# Editing a 70-residue minibinder against a DUF6455 domain-containing protein from *Roseivavax*

The target is a DUF6455 domain-containing protein from *Roseivavax*. Every structure, contact and binding outcome described here was computed by models; none was measured in a laboratory.

Target sequence: MVSRKIRDKHETLVSRMADTLGLDLEELGQRGLFPSAERDDAILSCLGCTQLGSCEAFLLDTVAADAAPPYCRNAERFATLSDKAR

Starting binder sequence: NPEDEGLTEADKEFIDRFSEMMYEMMQSFLKLFEKLGLEDEFKEFNREYLEQWDAMERALRDEFRKKNQQ

## Trial 1: E34A

The first change was made to the starting design. The binder's E34 sits on its first helix, where it hydrogen-bonded to the target's loop residue T50 and packed against it. E34A cuts the side chain back to a single methyl group.

The variant came out far behind in the prediction, so the starting design remained the parent. The model gave no reliable placement for A34, leaving no new contacts to read. A likely reason is that alanine has no polar group with which to keep the hydrogen bond to T50.

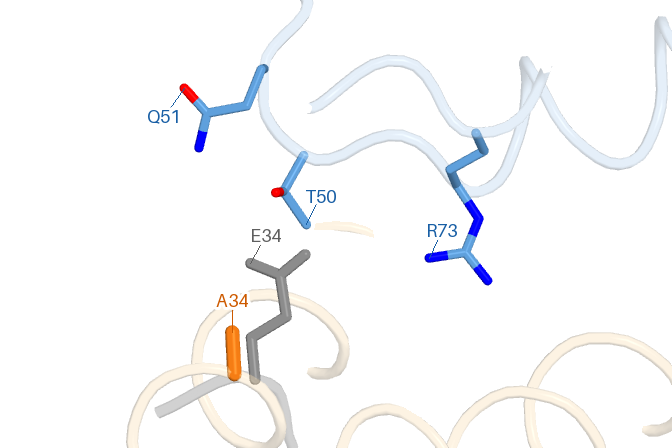
Close-up of E34A, with the old side chain in gray, the new one in orange and target residues T50, Q51 and R73 in blue. Here and below, any dashes link polar atoms that lie close in one sampled model; the text follows the consensus of the predictions, so the two can differ.

## Trial 2: F42E and E57H

Two changes on the binder's second helix were made together. F42 packed on the target's T50 and R73. E57, further along, packed on V2 and hydrogen-bonded to the backbone of S3, both on a target helix.

The pair was predicted to weaken binding, and neither change was kept. Neither new side chain was placed with confidence. F42E swaps an aromatic ring for a charged group, which probably costs packing, but the trial cannot say how much of the loss belongs to either change.

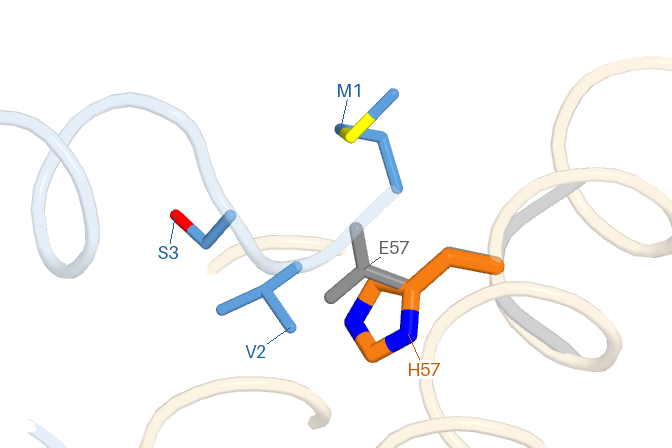
Close-up of E57H, with the variant laid onto the earlier design's pose and target residues M1, V2 and S3 drawn.

## Trial 3: L30S

L30, on the binder's first helix, packed on the target's G48 and T50, where a helix gives way to a loop. L30S replaces a greasy side chain with a small polar one.

Computed binding went up, and L30S was carried forward into a new parent. S30 now hydrogen-bonded to the backbone of G48. Elsewhere, F42 moved its packing from R73 to G48, and K43 formed a salt bridge with D41 and packed on L44. Q27 lost a hydrogen bond to the backbone of C49, and E57 lost its own to S3. The gain plausibly reflects serine's ability to satisfy a polar backbone that leucine could only pack against.

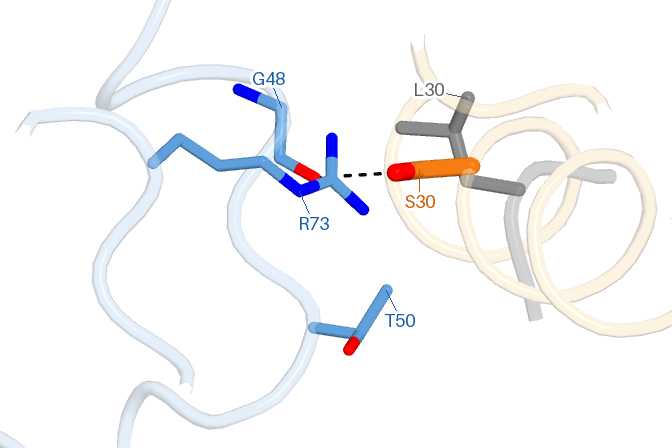
Close-up of L30S, with target residues G48, T50 and R73 drawn.

## Trial 4: M25K

M25 lies on the binder's first helix but had no lasting contact with the target. M25K puts a positive charge where there had been a long nonpolar side chain.

The change came out far ahead in the prediction and joined L30S in the parent. Yet K25 had no lasting target contact either, so the interface does not explain the gain. One possibility is that a charged residue suits a position facing water better than methionine does.

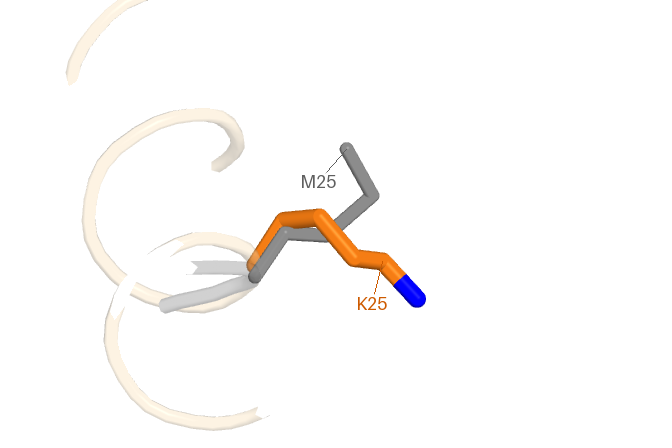
Close-up of M25K, where no target residue is close enough to be drawn.

## Trial 5: K31E

K31, on the binder's first helix, packed on the target's T50. K31E reverses its charge while keeping a fairly long side chain.

Computed binding stayed about level, and the parent was left unchanged. E31 packed on T50 just as the lysine had. T50 is uncharged, which may be why the sign of the charge made little difference.

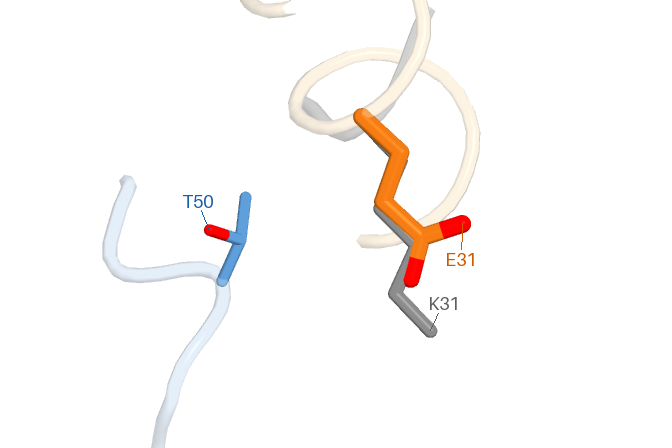
Close-up of K31E, with target residue T50 drawn.

## Trial 6: Q27I

Q27 sits on the binder's first helix. It had hydrogen-bonded to the target's backbone in the starting design, but in this parent it made only a faint contact with L52. Q27I exchanges its polar side chain for a branched nonpolar one.

The variant fell behind the parent in the prediction and was set aside. I27 only grazed L47 and C49. S30 gained a hydrogen bond to R73, while Y23 lost one to H10 and E34 no longer packed on T50. Those losses may have outweighed the gain, since the isoleucine itself had found little to pack against.

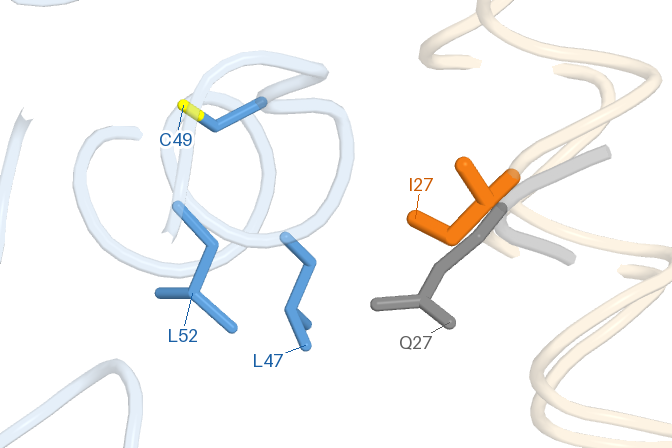
Close-up of Q27I, with target residues L47, C49 and L52 drawn.

## Trial 7: M26L

M26, also on the binder's first helix, packed on the target's L47. M26L keeps the position nonpolar but changes the side chain's shape.

Computed binding went down sharply, and methionine stayed. L26 packed on G48 instead of L47. S30 gained a hydrogen bond to R73, N46 gained one to the backbone of L44, and L50 packed on L44. Against that, E34 lost both its packing on T50 and a salt bridge with R73, and E39 stopped packing on R73. Losing the attraction between opposite charges at E34 and R73 may account for part of the drop.

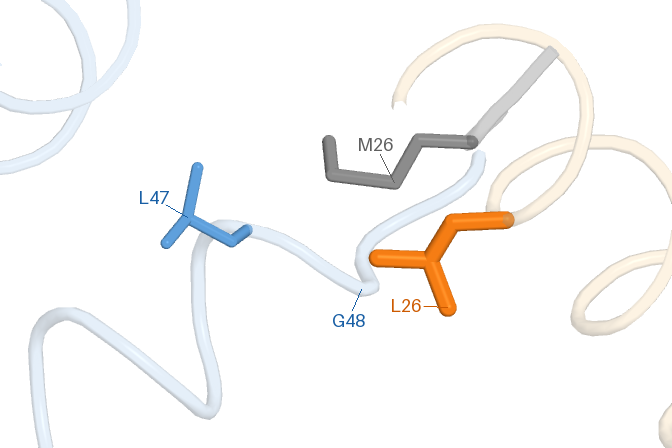
Close-up of M26L, with target residues L47 and G48 drawn.

## Trial 8: E34R and R47V

This trial joined a change on each helix. In the parent, E34 hydrogen-bonded to the target's T50, packed on it and formed a salt bridge with R73. R47, on the binder's second helix, packed on L44. E34R reverses a charge; R47V removes one.

The pair came out far behind in the prediction, and the parent stood. Neither new side chain had a dependable placement. E34R would set a positive charge near the positive R73, a likely source of repulsion, though the share owed to R47V is unknown.

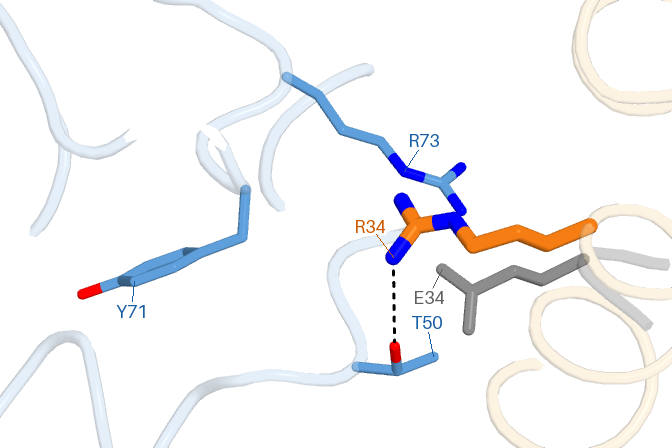
Close-up of E34R, with target residues T50, Y71 and R73 drawn.

## Trial 9: Q27I and L50Y

Q27I returned, this time with a partner on the binder's second helix. Q27 still made only a faint contact with the target's L52, and L50 lightly touched L44 and L47. L50Y introduces an aromatic ring with a hydroxyl.

Together they were predicted to strengthen binding, and both entered the parent alongside L30S and M25K. I27 now packed on G48, and Y50 packed on L44 and L47. S30 gained a hydrogen bond to R73, while K43 lost its contacts with D41 and L44, and E39 its packing on R73. Because Q27I alone had fallen behind, L50Y seems to matter here, probably through the larger surface its ring offers to the two leucines. L50Y was not tested alone, however.

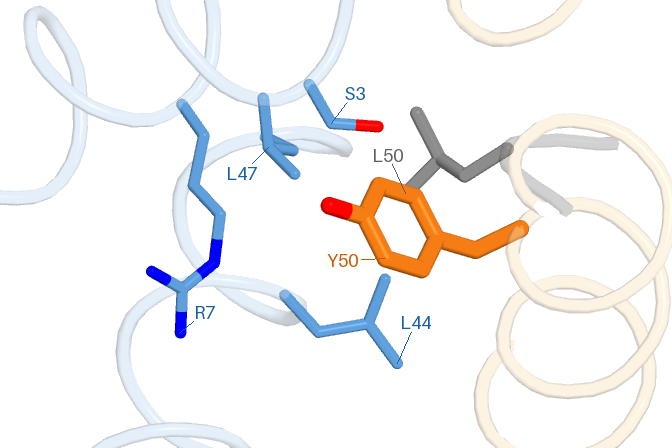
Close-up of L50Y, with target residues S3, R7, L44 and L47 drawn.

## Trial 10: N46E

N46, on the binder's second helix, lightly touched the target's L44 and G48. N46E lengthens the side chain and gives it a negative charge.

The prediction put this variant far behind, and N46 was retained. E46 could not be placed with confidence. A charged group beside nonpolar L44 is a plausible mismatch.

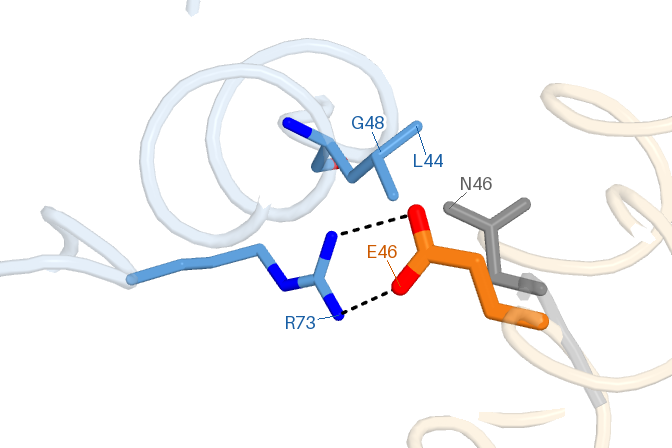
Close-up of N46E, with target residues L44, G48 and R73 drawn.

## Trial 11: K31E

The charge reversal at K31 was repeated in the newer parent, where the lysine again packed on the target's T50.

Once more, computed binding barely moved, and the parent kept its lysine. E31 held the packing on T50. N46 gained a hydrogen bond to the backbone of L44, and D54 packed on M1, with no visible benefit overall. As before, an uncharged neighbor may simply tolerate either charge.

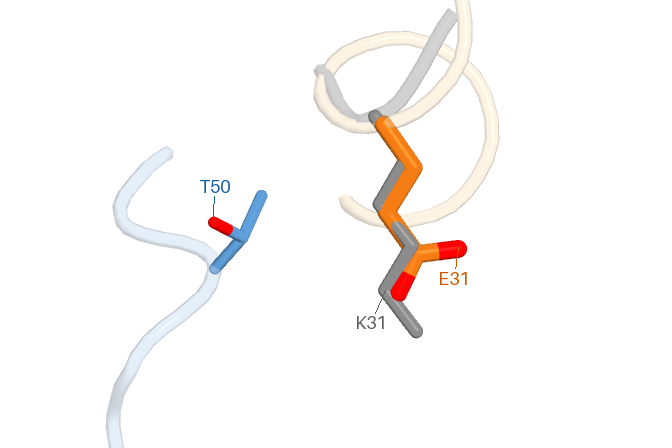
Close-up of K31E in the newer parent, with target residue T50 drawn.

## Trial 12: Y50P

Y50, now part of the parent, packed on the target's L44 and L47 from the binder's second helix. Y50P replaces it with proline.

Computed binding dropped by a large margin, and the tyrosine stayed. P50 only grazed V2 and R7. I27 and F42 both lost their packing on G48, although K43 regained its contacts with D41 and L44 and E39 packed on R73 again. The likely cause is twofold: proline lacks the aromatic ring, and it tends to disrupt helices.

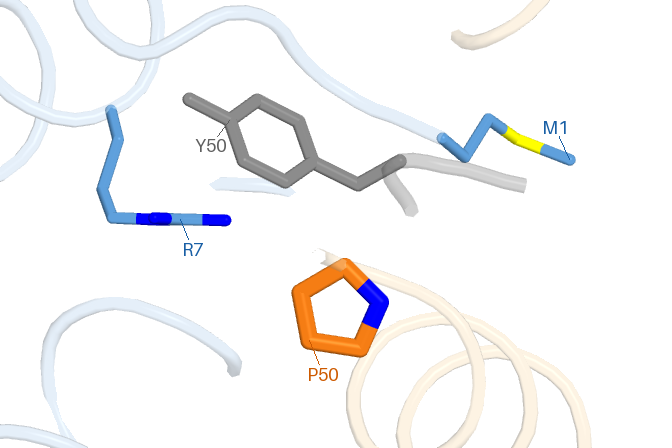
Close-up of Y50P, with the old binder laid onto the new pose and target residues M1 and R7 drawn.

## Trial 13: N46V

N46 was changed again, this time to a nonpolar residue. In the parent it still made light contact with the target's L44 and G48.

N46V was predicted to weaken binding, and it was not adopted. V46 did pack on L44, E3 hydrogen-bonded to the backbone of M1, and K43 packed on D41 and formed a salt bridge with it. However, Y50 lost its packing on L44 and W53 its packing on V2. The valine's local gain may have come at the expense of those two aromatic contacts.

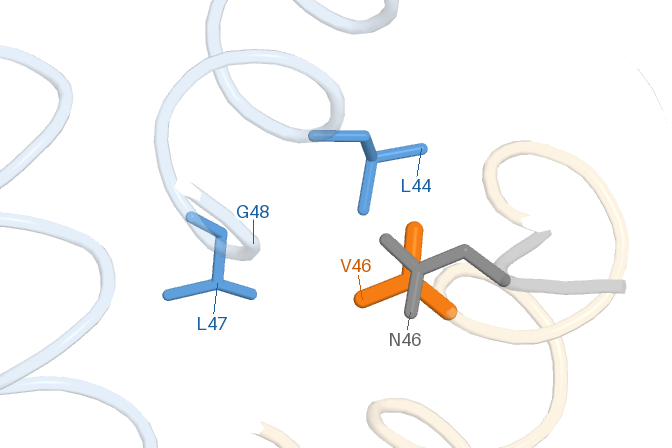
Close-up of N46V, with target residues L44, L47 and G48 drawn.

## Trial 14: N1S

N1, in the loop at the start of the binder, just brushed the target's R4. N1S substitutes a smaller polar residue.

The prediction showed no real difference, and the parent kept N1. S1 had no lasting contact with the target. So faint a contact probably contributed little in the first place.

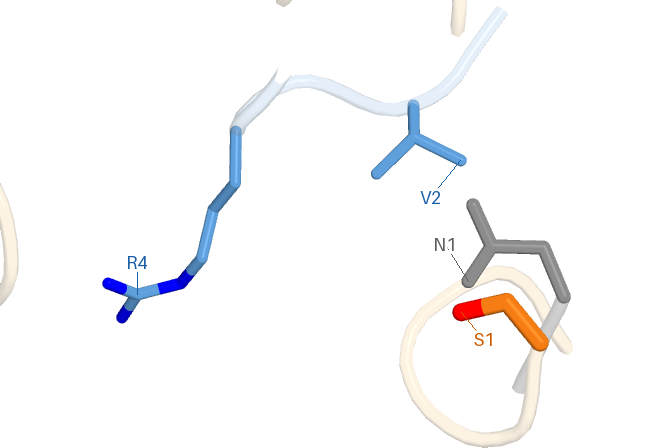
Close-up of N1S, with target residues V2 and R4 drawn.

## Trial 15: W53L

W53, on the binder's second helix, packed on the target's V2 and I6. W53L stays nonpolar but gives up the large aromatic ring system.

The variant came out behind in the prediction, so tryptophan remained. L53 still packed on V2 but no longer on I6, and M26 lost its packing on L47. New contacts appeared elsewhere: F42 packed on R73, while N46 and Y50 hydrogen-bonded to the backbone of L44 and L47 respectively. Leucine is probably too small to cover both V2 and I6.

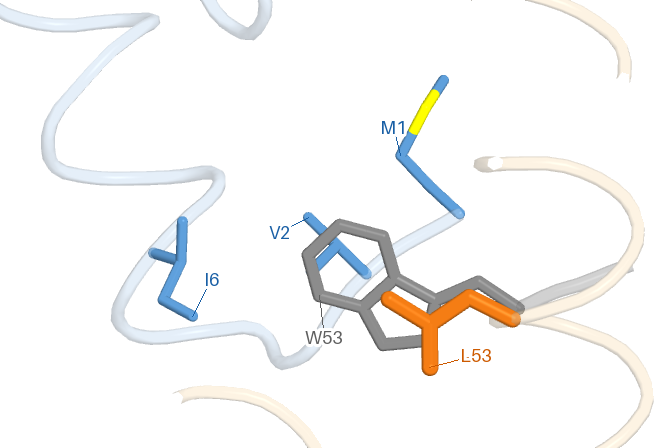
Close-up of W53L, with target residues M1, V2 and I6 drawn.

## Trial 16: E39L and R47K

Both changes lie on the binder's second helix. E39 had no lasting target contact in this parent, while R47 formed a salt bridge with D41 and packed on L44. R47K keeps the positive charge; E39L removes a negative one.

Computed binding was essentially unchanged, and neither change was kept. L39 packed on R73, and K47 kept the packing on L44 without the salt bridge. E3, N46 and Y50 gained hydrogen bonds to the target's backbone, but E34 lost its contacts with T50 and W53 its packing on V2. These gains and losses may roughly cancel; the separate effects cannot be told apart.

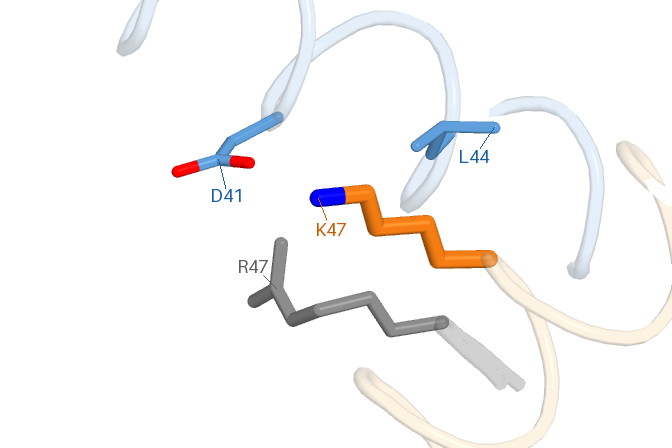
Close-up of R47K, with target residues D41 and L44 drawn.

## Trial 17: I15A and S30A

I15, on the binder's first helix, had no lasting target contact. S30, introduced earlier, hydrogen-bonded to the backbone of G48 and to R73. Both were cut back to alanine.

The pair was predicted to weaken binding, and the parent was unchanged. A15 still had no lasting contact, and A30 only grazed G48, T50 and R73. M26, I27 and E57 also lost packing, although F42 and N46 gained contacts. Alanine cannot make serine's hydrogen bonds, a probable contributor, but I15A may have played a part too.

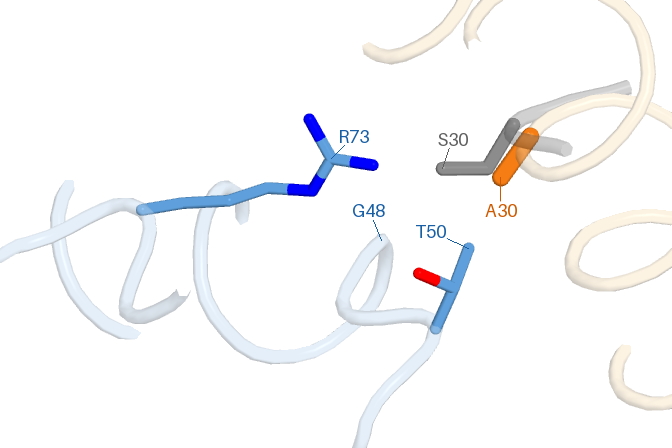
Close-up of S30A, with target residues G48, T50 and R73 drawn.

## Trial 18: F42Y

F42, on the binder's second helix, packed on the target's G48. F42Y keeps the aromatic ring and adds a hydroxyl.

The change fell behind the parent in the prediction, and phenylalanine stayed. Locally Y42 looked richer, packing on G48 and R73 and hydrogen-bonding to R73 and the backbone of G48. Meanwhile S30 lost its hydrogen bond to R73, and W53 packed on S3 instead of V2. The new polar contacts may have come at the cost of existing ones.

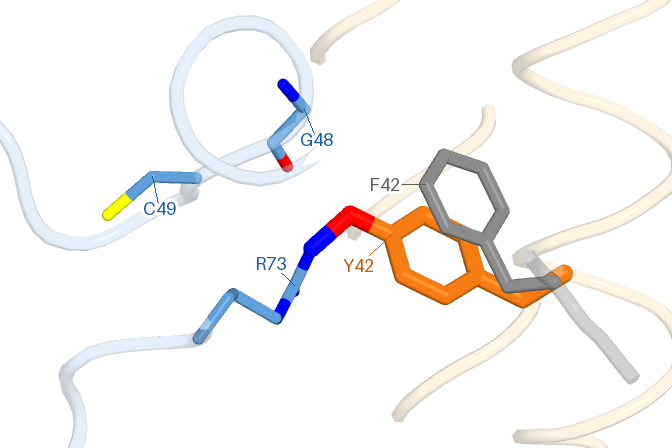
Close-up of F42Y, with target residues G48, C49 and R73 drawn.

## The best design

The overall best was the parent set in trial 9. It carries M25K, Q27I, L30S and L50Y, and its computed binding is far above that of the starting design.

Final binder sequence: NPEDEGLTEADKEFIDRFSEMMYEKMISFSKLFEKLGLEDEFKEFNREYYEQWDAMERALRDEFRKKNQQ

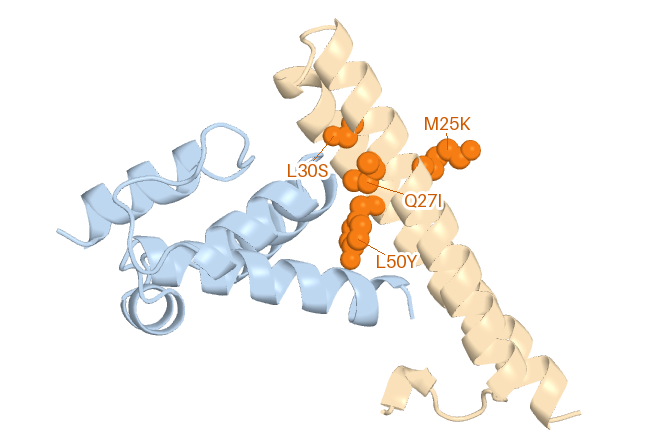
The whole final complex, with the target in pale blue, the binder in pale orange and the side chains that differ from the start as orange spheres.

## What this target wants from a binder

The predictions favor a binder whose two helices meet different needs across the site. Around T50 and R73, they favor an acidic residue at position 34, which can hydrogen-bond to T50 and pair with the positive R73. Alanine did badly there, as did arginine, though arginine was tested only alongside R47V. At position 30, a small polar residue suits the exposed backbone of G48: serine outdid leucine, and the trial that replaced it with alanine lost ground, with I15A as a possible accomplice.

The target's nonpolar patch, formed by V2, I6, L44 and L47, calls for broad, well-fitted side chains. Tryptophan at 53 was favored over leucine, and methionine at 26 over leucine. Tyrosine at 50 looks favorable, but its gain came together with Q27I, which had fallen behind when tried alone. Proline at 50 is best avoided. At 42, phenylalanine was favored over tyrosine, and glutamate also fared poorly, though in company with E57H. Position 46 favors asparagine over both glutamate and valine.

Some positions are more forgiving. Position 31 accepted either charge, and N1S changed little. Lysine in place of R47 was tolerated alongside E39L, despite the lost salt bridge with D41. Lysine at 25 was strongly favored without touching the target, a reminder that contacts alone do not explain every predicted gain. Nor does adding a contact guarantee one: N46V and F42Y both gained contacts locally, lost others nearby and fell behind.